Editing a helical minibinder against a Burkholderiales Cro/CI family regulator

The surface covered by this binder runs across several short helices and their neighbouring loops on a Cro/CI family transcriptional regulator from Burkholderiales. It mixes small and aromatic side chains with prolines and charged residues. The target sequence may represent just one domain of the protein.

Target sequence: MKHPIEKAAEIAGSEKALADWLGVTKAAVWQWKQEGRQPPIEHCPVIEKKTGGVVSRRELRPNDWAQIWPELVPLGQQELPNV

The starting design was a helical minibinder of 94 residues, for which no binding position could be modeled with confidence.

Starting binder: SELLEEIEEILEEMEKFKEKMERLLREKKLPEEFYKAFERFKKAYNIFLELRERIKGASEEEKKKLKDVYREELGKYQDILDEMYLIIIKIKRQ

The predicted pose of the binder on its target:
């Protein structure tokens, strides 16, 4: 089971390459993989875009993506049924 | 050293972010909670400045302890960034 940041780094070519994509340090990328940590909200859409959707915002923030990006919630869950 | 280089890179990143936020604050009035979070960001920046100086004079044993402090502070910094961005996202939805 591969961490989504590890997948993103492989696609970028390295953790340094991923860091360069985002304008952050390698130390920050390493930190995102640690227990209880996650990539910052602002970087998740960029990672998704640069990986061509292979690494999604939902994967990167599995516990709170729906609060951050409610537009990604399937229609039947976002709106109460009136249609 | 690698630790010192990492801290220099973090400080550069924080300086760019600070400038971006100061431009935003000149253009928009934000909720009080954003200003409070930005003050905590600026305190975090000063902590990294102090860590840089402590590392420059540190023995290898001291550097191991300082690396743990650095990693803890890095996590706190990332949490502050998330807080600030969530506030911005909420405002954009209004």
């Amino acid at each position: 089971m591969k961490h989504p940041i590890e997948k993103a780094a492989e696609i970028a070519g390295s953790e340094k390459a991923l860091a360069d994509w985002l304008g952050v340090t390698k130390a920050a990328v390493w930190q995102w993989k640690q227990e209880g940590r996650q990539p910052p909200i602002e970087h998740c859409p960029v990672i998704e875009k640069k990986t061509g959707g292979v690494v999604s915002r939902r994967e990167l923030r599995p516990n709170d993506w729906a609060q951050i990006w409610p537009e990604l919630v399937p229609l039947g869950q976002q709106e109460l049924p009136n249609v | 050293s690698e630790l010192l280089e990492e801290i220099e890179e973090i400080l550069e990143e924080m300086e760019k972010f600070k400038e971006k936020m100061e431009r935003l604050l000149r253009e928009k009035k934000l909720p009080e909670e954003f200003y409070k979070a930005f003050e905590r960001f600026k305190k975090a920046y000063n902590i990294f400045l102090e860590l840089r100086e402590r590392i420059k004079g540190a023995s290898e044993e001291e550097k191991k302890k300082l690396k743990d402090v650095y990693r803890e502070e890095l996590g706190k910094y990332q949490d502050i960034l998330d807080e600030m961005y969530l506030i911005i996202i909420k405002i954009k939805r209004q």

None of these binders was made or tested, so all structures and binding effects are predictions. In each round, a script edited the best design so far, called the parent sequence here, and the variant was compared with that parent.

Round 1. With Q78D in the binder, the complex was predicted to be more stable. The binder now settled into a definite position, with Asp78, in its third helix, resting against the target's Pro40. Aspartate is shorter than glutamine and carries a negative charge, which might suit a patch with the target's Arg37 nearby. That is only an inference, since there was no reliable earlier interface to compare. Q78D was carried forward.

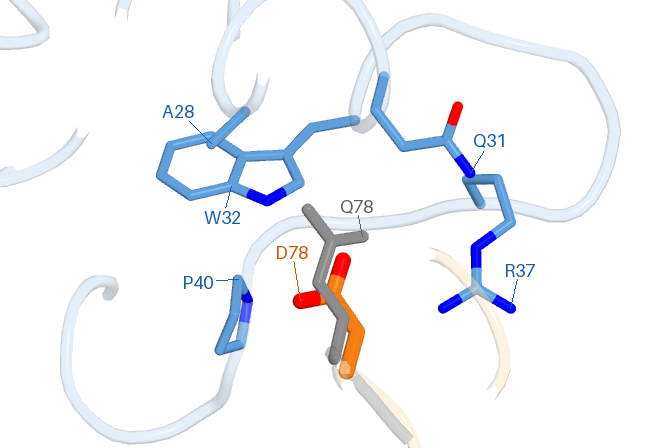
Q78D near the target's Ala28, Gln31, Trp32, Arg37 and Pro40, with the old side chain in gray, the new one in orange and target residues in blue. The close-ups each come from a single predicted structure, whose polar contacts are dashed; the description keeps to bonds found in a majority of the models.

Round 2. The edits modeled here were E9D+R71A, and they appeared to impair predicted binding. In the parent sequence, Glu9 in the first helix lay against the target's Thr25, while Arg71 in the third helix leaned on the target's Trp30 and made a backbone hydrogen bond with its Gln31. The variant could no longer be placed reliably. Both edits shortened a contacting side chain, and alanine has little to offer a broad tryptophan ring, but their effects could not be separated. Neither was kept.

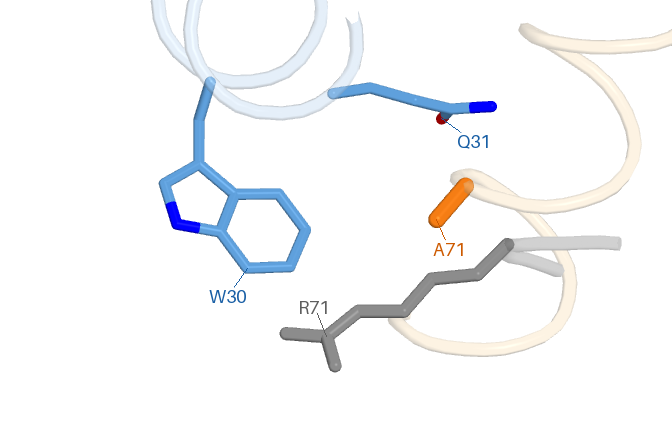
R71A beside the target's Trp30 and Gln31.

Round 3. The E6N+R71Y variant far outperformed the parent sequence in predicted binding. Tyr71 preserved the arginine's contacts with the target's Trp30 and Gln31 and also reached its Ala27. Glu6 had rested on that alanine, whereas Asn6 only grazed it and the target's Thr25. Elsewhere, the binder's Gly75 gained a backbone hydrogen bond with Gln31 and its Asp82 met the target's Pro40, although Glu9 left Thr25. An aromatic ring plausibly fits the tryptophan and alanine better than a flexible, charged chain does, but the gain belonged to the pair. Both edits entered the parent sequence.

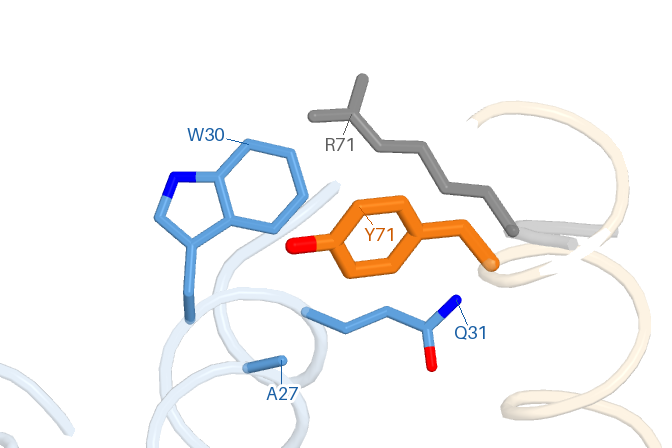
R71Y with the target's Ala27, Trp30 and Gln31.

Round 4. For Y70L+L74N, predicted affinity went sharply down. In the binder's third helix, Tyr70 had covered the target's Ala27, and Leu74 its Ala28 and Gln31. Neither replacement held a lasting contact. The binder's Gly75 also lost its backbone hydrogen bonds with the target's Gln31 and Arg37, and the salt bridge to Arg37 shifted from the binder's Asp79 to Asp78. Exposed alanines offer small nonpolar surfaces, which a shorter residue at 70 and a polar one at 74 probably covered poorly. The pair was dropped.

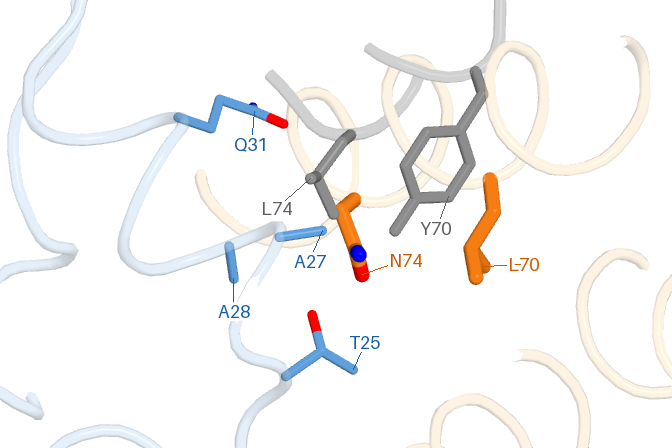
Y70L+L74N near the target's Thr25, Ala27, Ala28 and Gln31.

Round 5. When the binder acquired Y85F, the modeled complex was about as stable as before. Phe85, farther along the third helix, lay against the target's Ile41 and Glu42 just as Tyr85 had. The edit removed only a hydroxyl group, so the ring seemed to supply what mattered in this parent sequence. With no clear gain, tyrosine stayed.

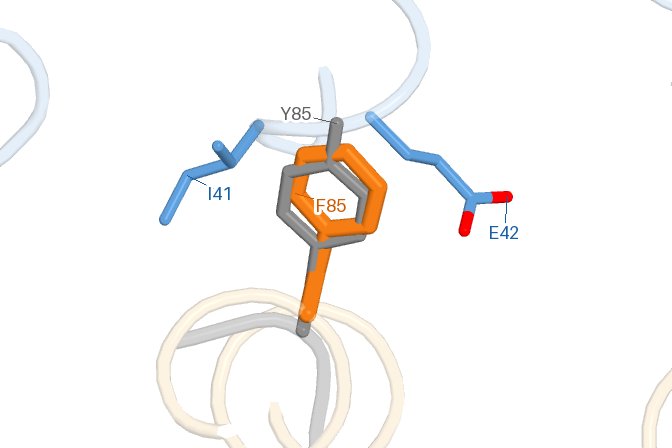
Y85F next to the target's Ile41 and Glu42.

Round 6. Y71F was modeled next, and it appeared to leave predicted binding essentially unaffected. Phe71 touched the same target residues as tyrosine, namely Ala27, Trp30 and Gln31, and retained the backbone hydrogen bond with Gln31. The binder's Gly75 lost its own bond to Gln31 at no evident cost. This suggested that the hydroxyl at 71 was dispensable as long as the ring remained. The parent sequence kept Tyr71.

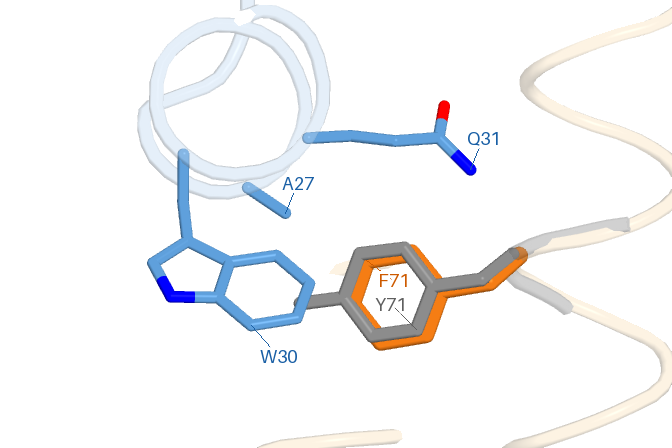
Y71F with the target's Ala27, Trp30 and Gln31.

Round 7. Predicted binding of the K16R variant surpassed that of the parent sequence. Lys16, in the first helix, had made no persistent contact, but Arg16 formed a hydrogen bond to the backbone of Gly23 in a target loop. Arginine reaches slightly farther than lysine and has several hydrogen bond donors on a flat end group, which suits an exposed backbone carbonyl. The new bond was the likely source of the gain, and K16R was retained.

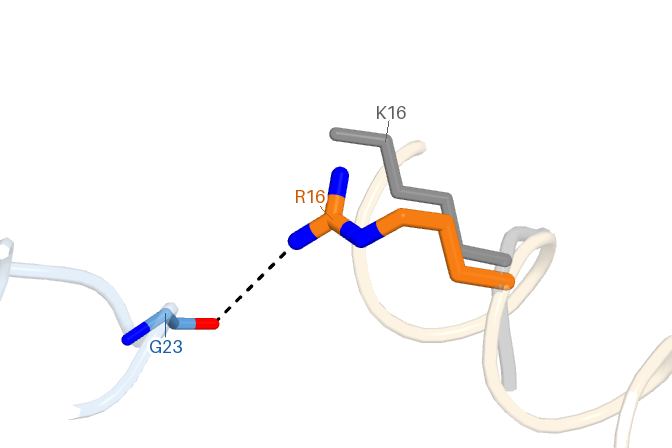
K16R beside the target's Gly23.

Round 8. With D79W, the affinity prediction fell steeply. Asp79, in the third helix, had formed a salt bridge with the target's Arg37, and with tryptophan there the binder no longer had a dependable position on the target. The edit both removed the negative charge and put a bulky ring in place of a small side chain, so lost attraction, crowding or both could have been responsible. Asp79 stayed.

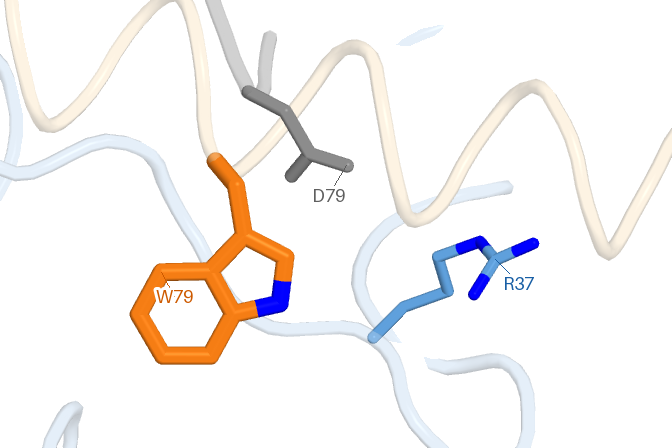
D79W near the target's Arg37.

Round 9. Given E73W+I89L, the complex was expected to be more stable. Both positions are in the third helix. Neither glutamate nor tryptophan at 73 engaged the target consistently, and Leu89 only brushed the target's Ile41 and Ile68, as Ile89 had. The contacts therefore did not explain the improvement. Leucine generally favors a helix more than isoleucine does, but such an effect within the binder was only a possibility. Both edits were carried forward.

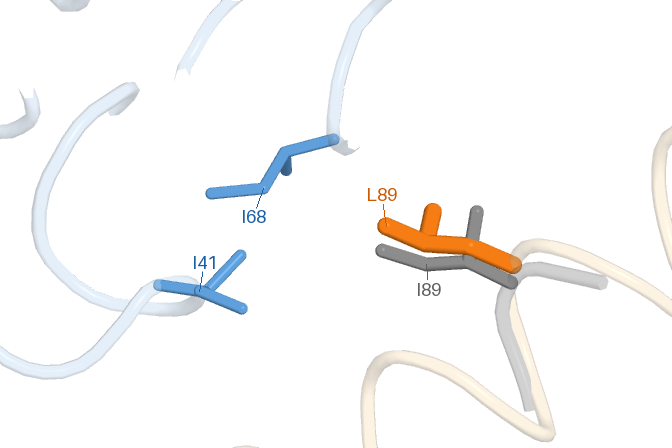
I89L near the target's Ile41 and Ile68.

Round 10. Here the model contained Y35F+I91V, which appeared to make little difference to predicted binding. Position 35 in the binder's second helix and position 91 in its third had no regular contact with the target before or after. Each edit was conservative, removing a hydroxyl or shortening a side chain by one carbon, so a neutral result was chemically reasonable. The parent sequence was left as it stood.

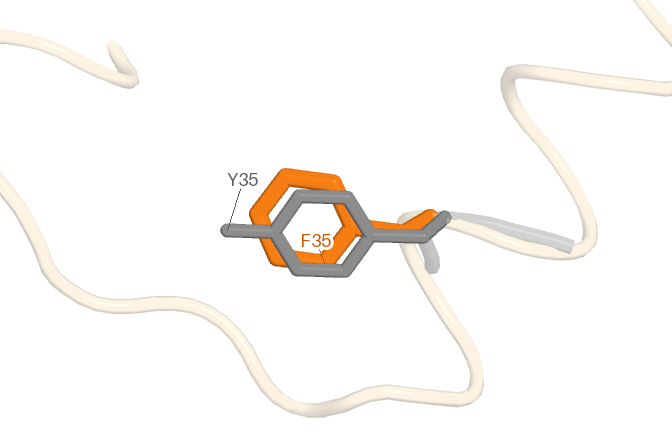
Y35F, with no target residue close enough to be drawn.

Round 11. The R16K+F17I variant underperformed the parent sequence in predicted binding. Returning to lysine removed the hydrogen bond to the backbone of the target's Gly23. Next door in the first helix, Ile17 only skimmed the target's Glu42, as Phe17 had, while the binder's Leu86 came away from the target's Ile41. The decline agreed with the benefit of arginine seen alone in round 7, though F17I may have contributed. Both edits were discarded.

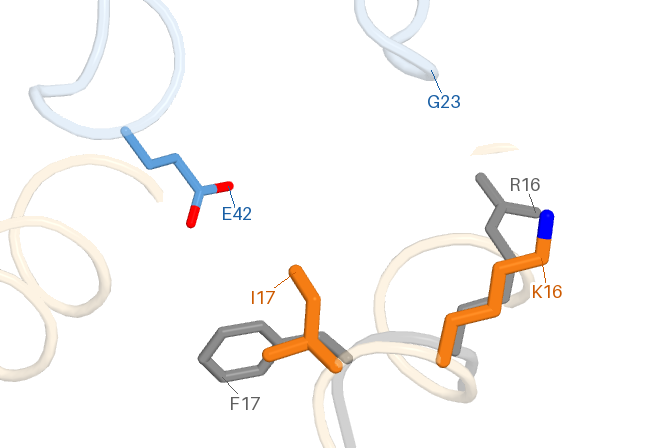
R16K+F17I with the target's Gly23 and Glu42.

Round 12. For D78V+D79E, predicted affinity was far lower. In the parent sequence, Asp78 touched the target's Pro40 and hydrogen bonded to its Trp32, but valine, which has no polar side chain group, kept only the proline contact. Glu79 did not reproduce the salt bridge to the target's Arg37 despite having the same charge as aspartate, which suggested that length mattered too. The binder's Glu13 also left the target's Val24, and Tyr70 and Tyr71 left its Ala27. New contacts from the binder's Glu9 to Thr25, and a backbone hydrogen bond between Tyr71 and Arg37, evidently did not compensate. Neither edit could be blamed alone, and neither was kept.

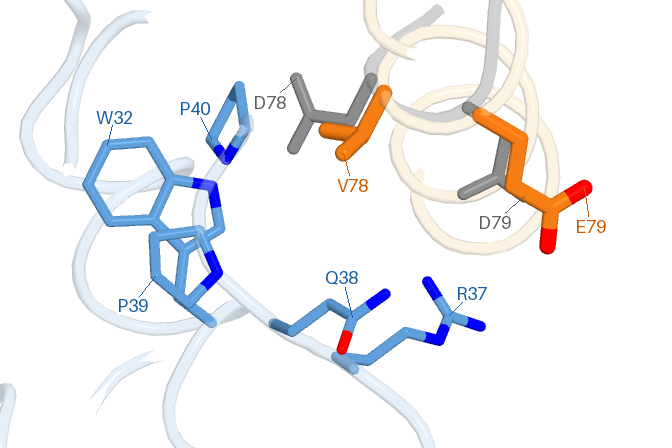
D78V+D79E near the target's Trp32, Arg37, Gln38, Pro39 and Pro40.

Round 13. With Y71E in place, the complex was predicted to be much less stable. The binder's Glu71 retained the backbone hydrogen bond with the target's Gln31 but lost all of tyrosine's packing against Ala27, Trp30 and Gln31. The binder's Tyr70 and Leu74 also withdrew from Ala27, although its Glu9 reached the target's Thr25 and its Asp78 paired with Arg37. Since phenylalanine had been tolerated here, this single edit pointed to the ring as the useful feature, and to an acid as a poor match for this largely nonpolar patch. Tyr71 stayed.

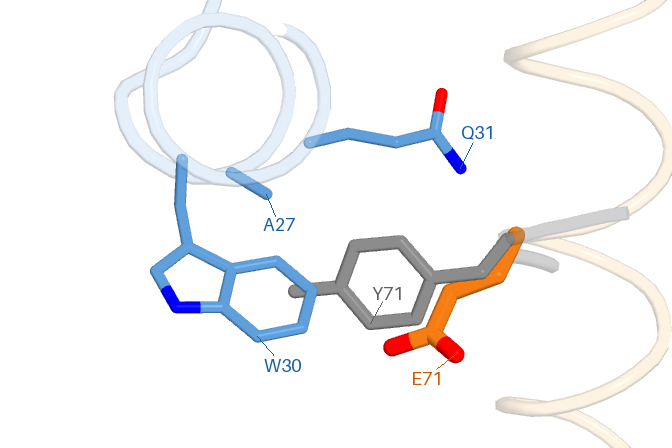
Y71E with the target's Ala27, Trp30 and Gln31.

Round 14. The modeled edits were L74K+Y85H, and they appeared to weaken predicted binding. Lys74 still lay along the target's Ala28 and Gln31 but missed Ala27, which leucine had touched in this parent sequence. His85 kept the contact with the target's Glu42 and lost the one with Ile41. The binder's Glu9 picked up the target's Thr25. Each edit put a more polar side chain in place and gave up a nonpolar contact, so either or both might explain the loss. The pair was not adopted.

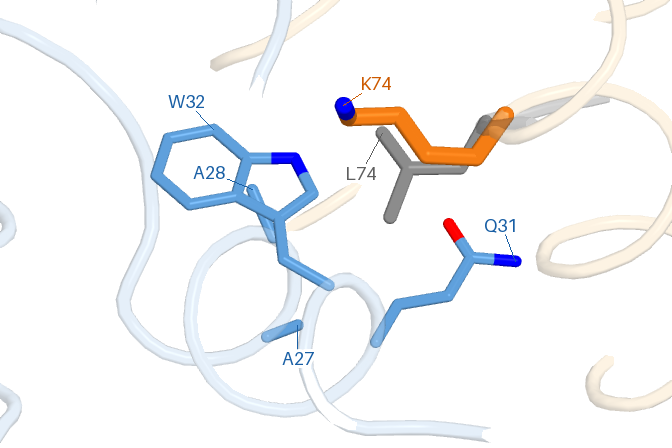
L74K near the target's Ala27, Ala28, Gln31 and Trp32.

Round 15. The D78Y+L81S variant bettered the parent sequence in predicted binding. Tyr78 gave up aspartate's hydrogen bond to the target's Trp32 and instead spread across Ala28, Trp32 and Pro40, surfaces well suited to an aromatic ring. One helical turn along, Leu81 had only grazed the target's Glu42, and Ser81 had no stable contact. That glutamate now gained a salt bridge from the binder's Lys20 and a hydrogen bond from its Tyr85, perhaps because the smaller serine left room. The binder's Glu9 also met the target's Thr25, while Leu74 left Ala27. Both edits were kept, with the credit undivided.

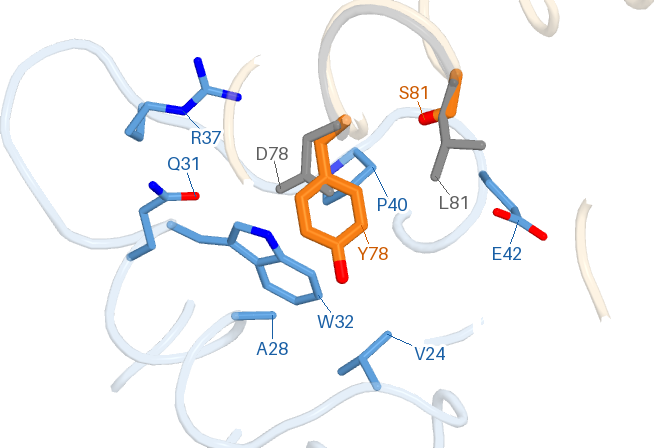
D78Y+L81S with the target's Val24, Ala28, Gln31, Trp32, Arg37, Pro40 and Glu42.

Round 16. For Y78D+L86R, predicted affinity stayed roughly level. Asp78 traded the ring's broader packing for its former hydrogen bond to the target's Trp32 and still touched Pro40. Arg86, in the third helix, preserved leucine's contacts with the target's Ile41 and Ile68 and added a salt bridge to its Asp64, but also came near the like charge of its Arg61. The edits may have offset each other, or each may have mattered little, so this round left tyrosine's advantage over aspartate unproven. The parent sequence did not change.

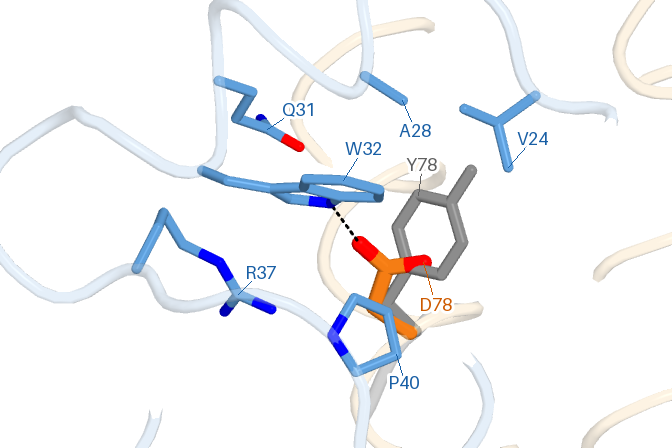
Y78D near the target's Val24, Ala28, Gln31, Trp32, Arg37 and Pro40.

Round 17. Once the binder carried Y78M, the modeled complex was far less stable. Met78 touched the same target residues as tyrosine, Ala28, Trp32 and Pro40, and the only contact lost was between the binder's Tyr85 and the target's Ile41. That hardly accounted for so large a drop. A flexible methionine may hold this spot less precisely than either a rigid ring or a short, hydrogen bonding aspartate, but this was conjecture. Tyr78 stayed.

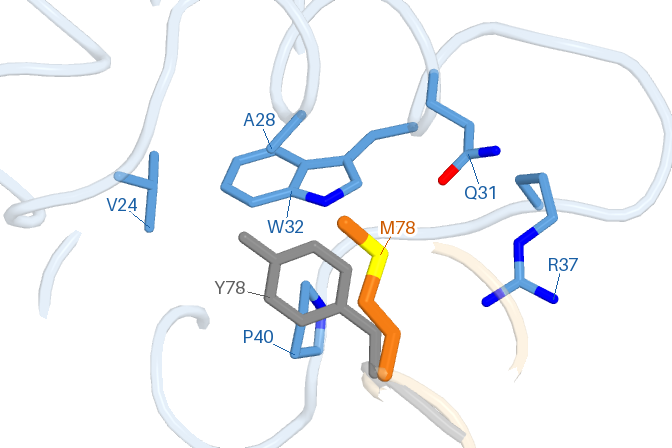
Y78M near the target's Val24, Ala28, Gln31, Trp32, Arg37 and Pro40.

The best design overall came from round 15 and differed from the start by E6N+K16R+R71Y+E73W+Q78Y+L81S+I89L. Its predicted binding was far better than the starting design's, and its interface was modeled with confidence.

Final binder: SELLENIEEILEEMERFKEKMERLLREKKLPEEFYKAFERFKKAYNIFLELRERIKGASEEEKKKLKDVYYEWLGKYYDISDEMYLIILKIKRQ

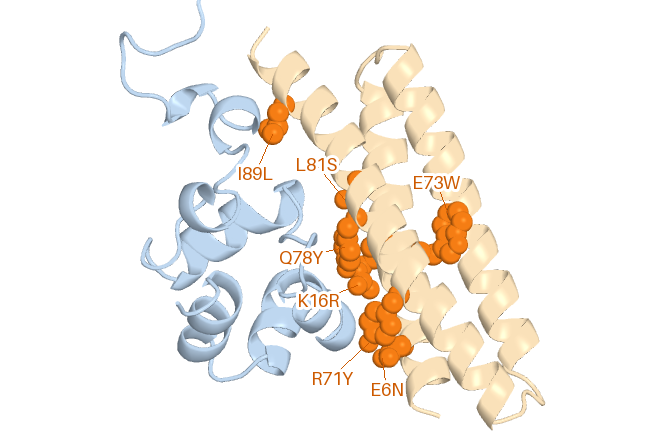
The whole final complex, with the target in pale blue, the binder in pale orange and side chains that differ from the start as orange spheres.

For this target, the predictions favored an interface carried mainly by the binder's third helix. They favored an aromatic ring at 71, tyrosine or phenylalanine, against the target's Ala27, Trp30 and Gln31, with Tyr70 and Leu74 covering the target's two alanines. Position 78 did well with tyrosine across the target's Ala28, Trp32 and Pro40, although aspartate was also workable. Position 79 favored a short acid facing the target's Arg37, and 85 accepted either tyrosine or phenylalanine against its Ile41 and Glu42. In the first helix, arginine at 16 was preferred for reaching the backbone of the target's Gly23.

The final model also included contacts that were never tested by a lone edit. The binder's Glu9 and Glu13 rested on the target's Thr25 and Val24, Lys20 paired with its Glu42, and Gly75 made a backbone hydrogen bond with its Arg37. The binder's Asp82 bonded to the backbone of the target's Ile41 and paired with its Arg61, while Leu86 covered Ile41 and Ile68. At the helix end, the binder's Arg93 engaged the target's Ile68 backbone, Pro70 and Glu71.

The predictions most clearly disfavored glutamate at binder position 71, methionine at 78 and tryptophan at 79. With less certainty, because these edits came in pairs, they also argued against leucine at 70, alanine at 71, polar side chains at 74, valine at 78, glutamate at 79 and histidine at 85.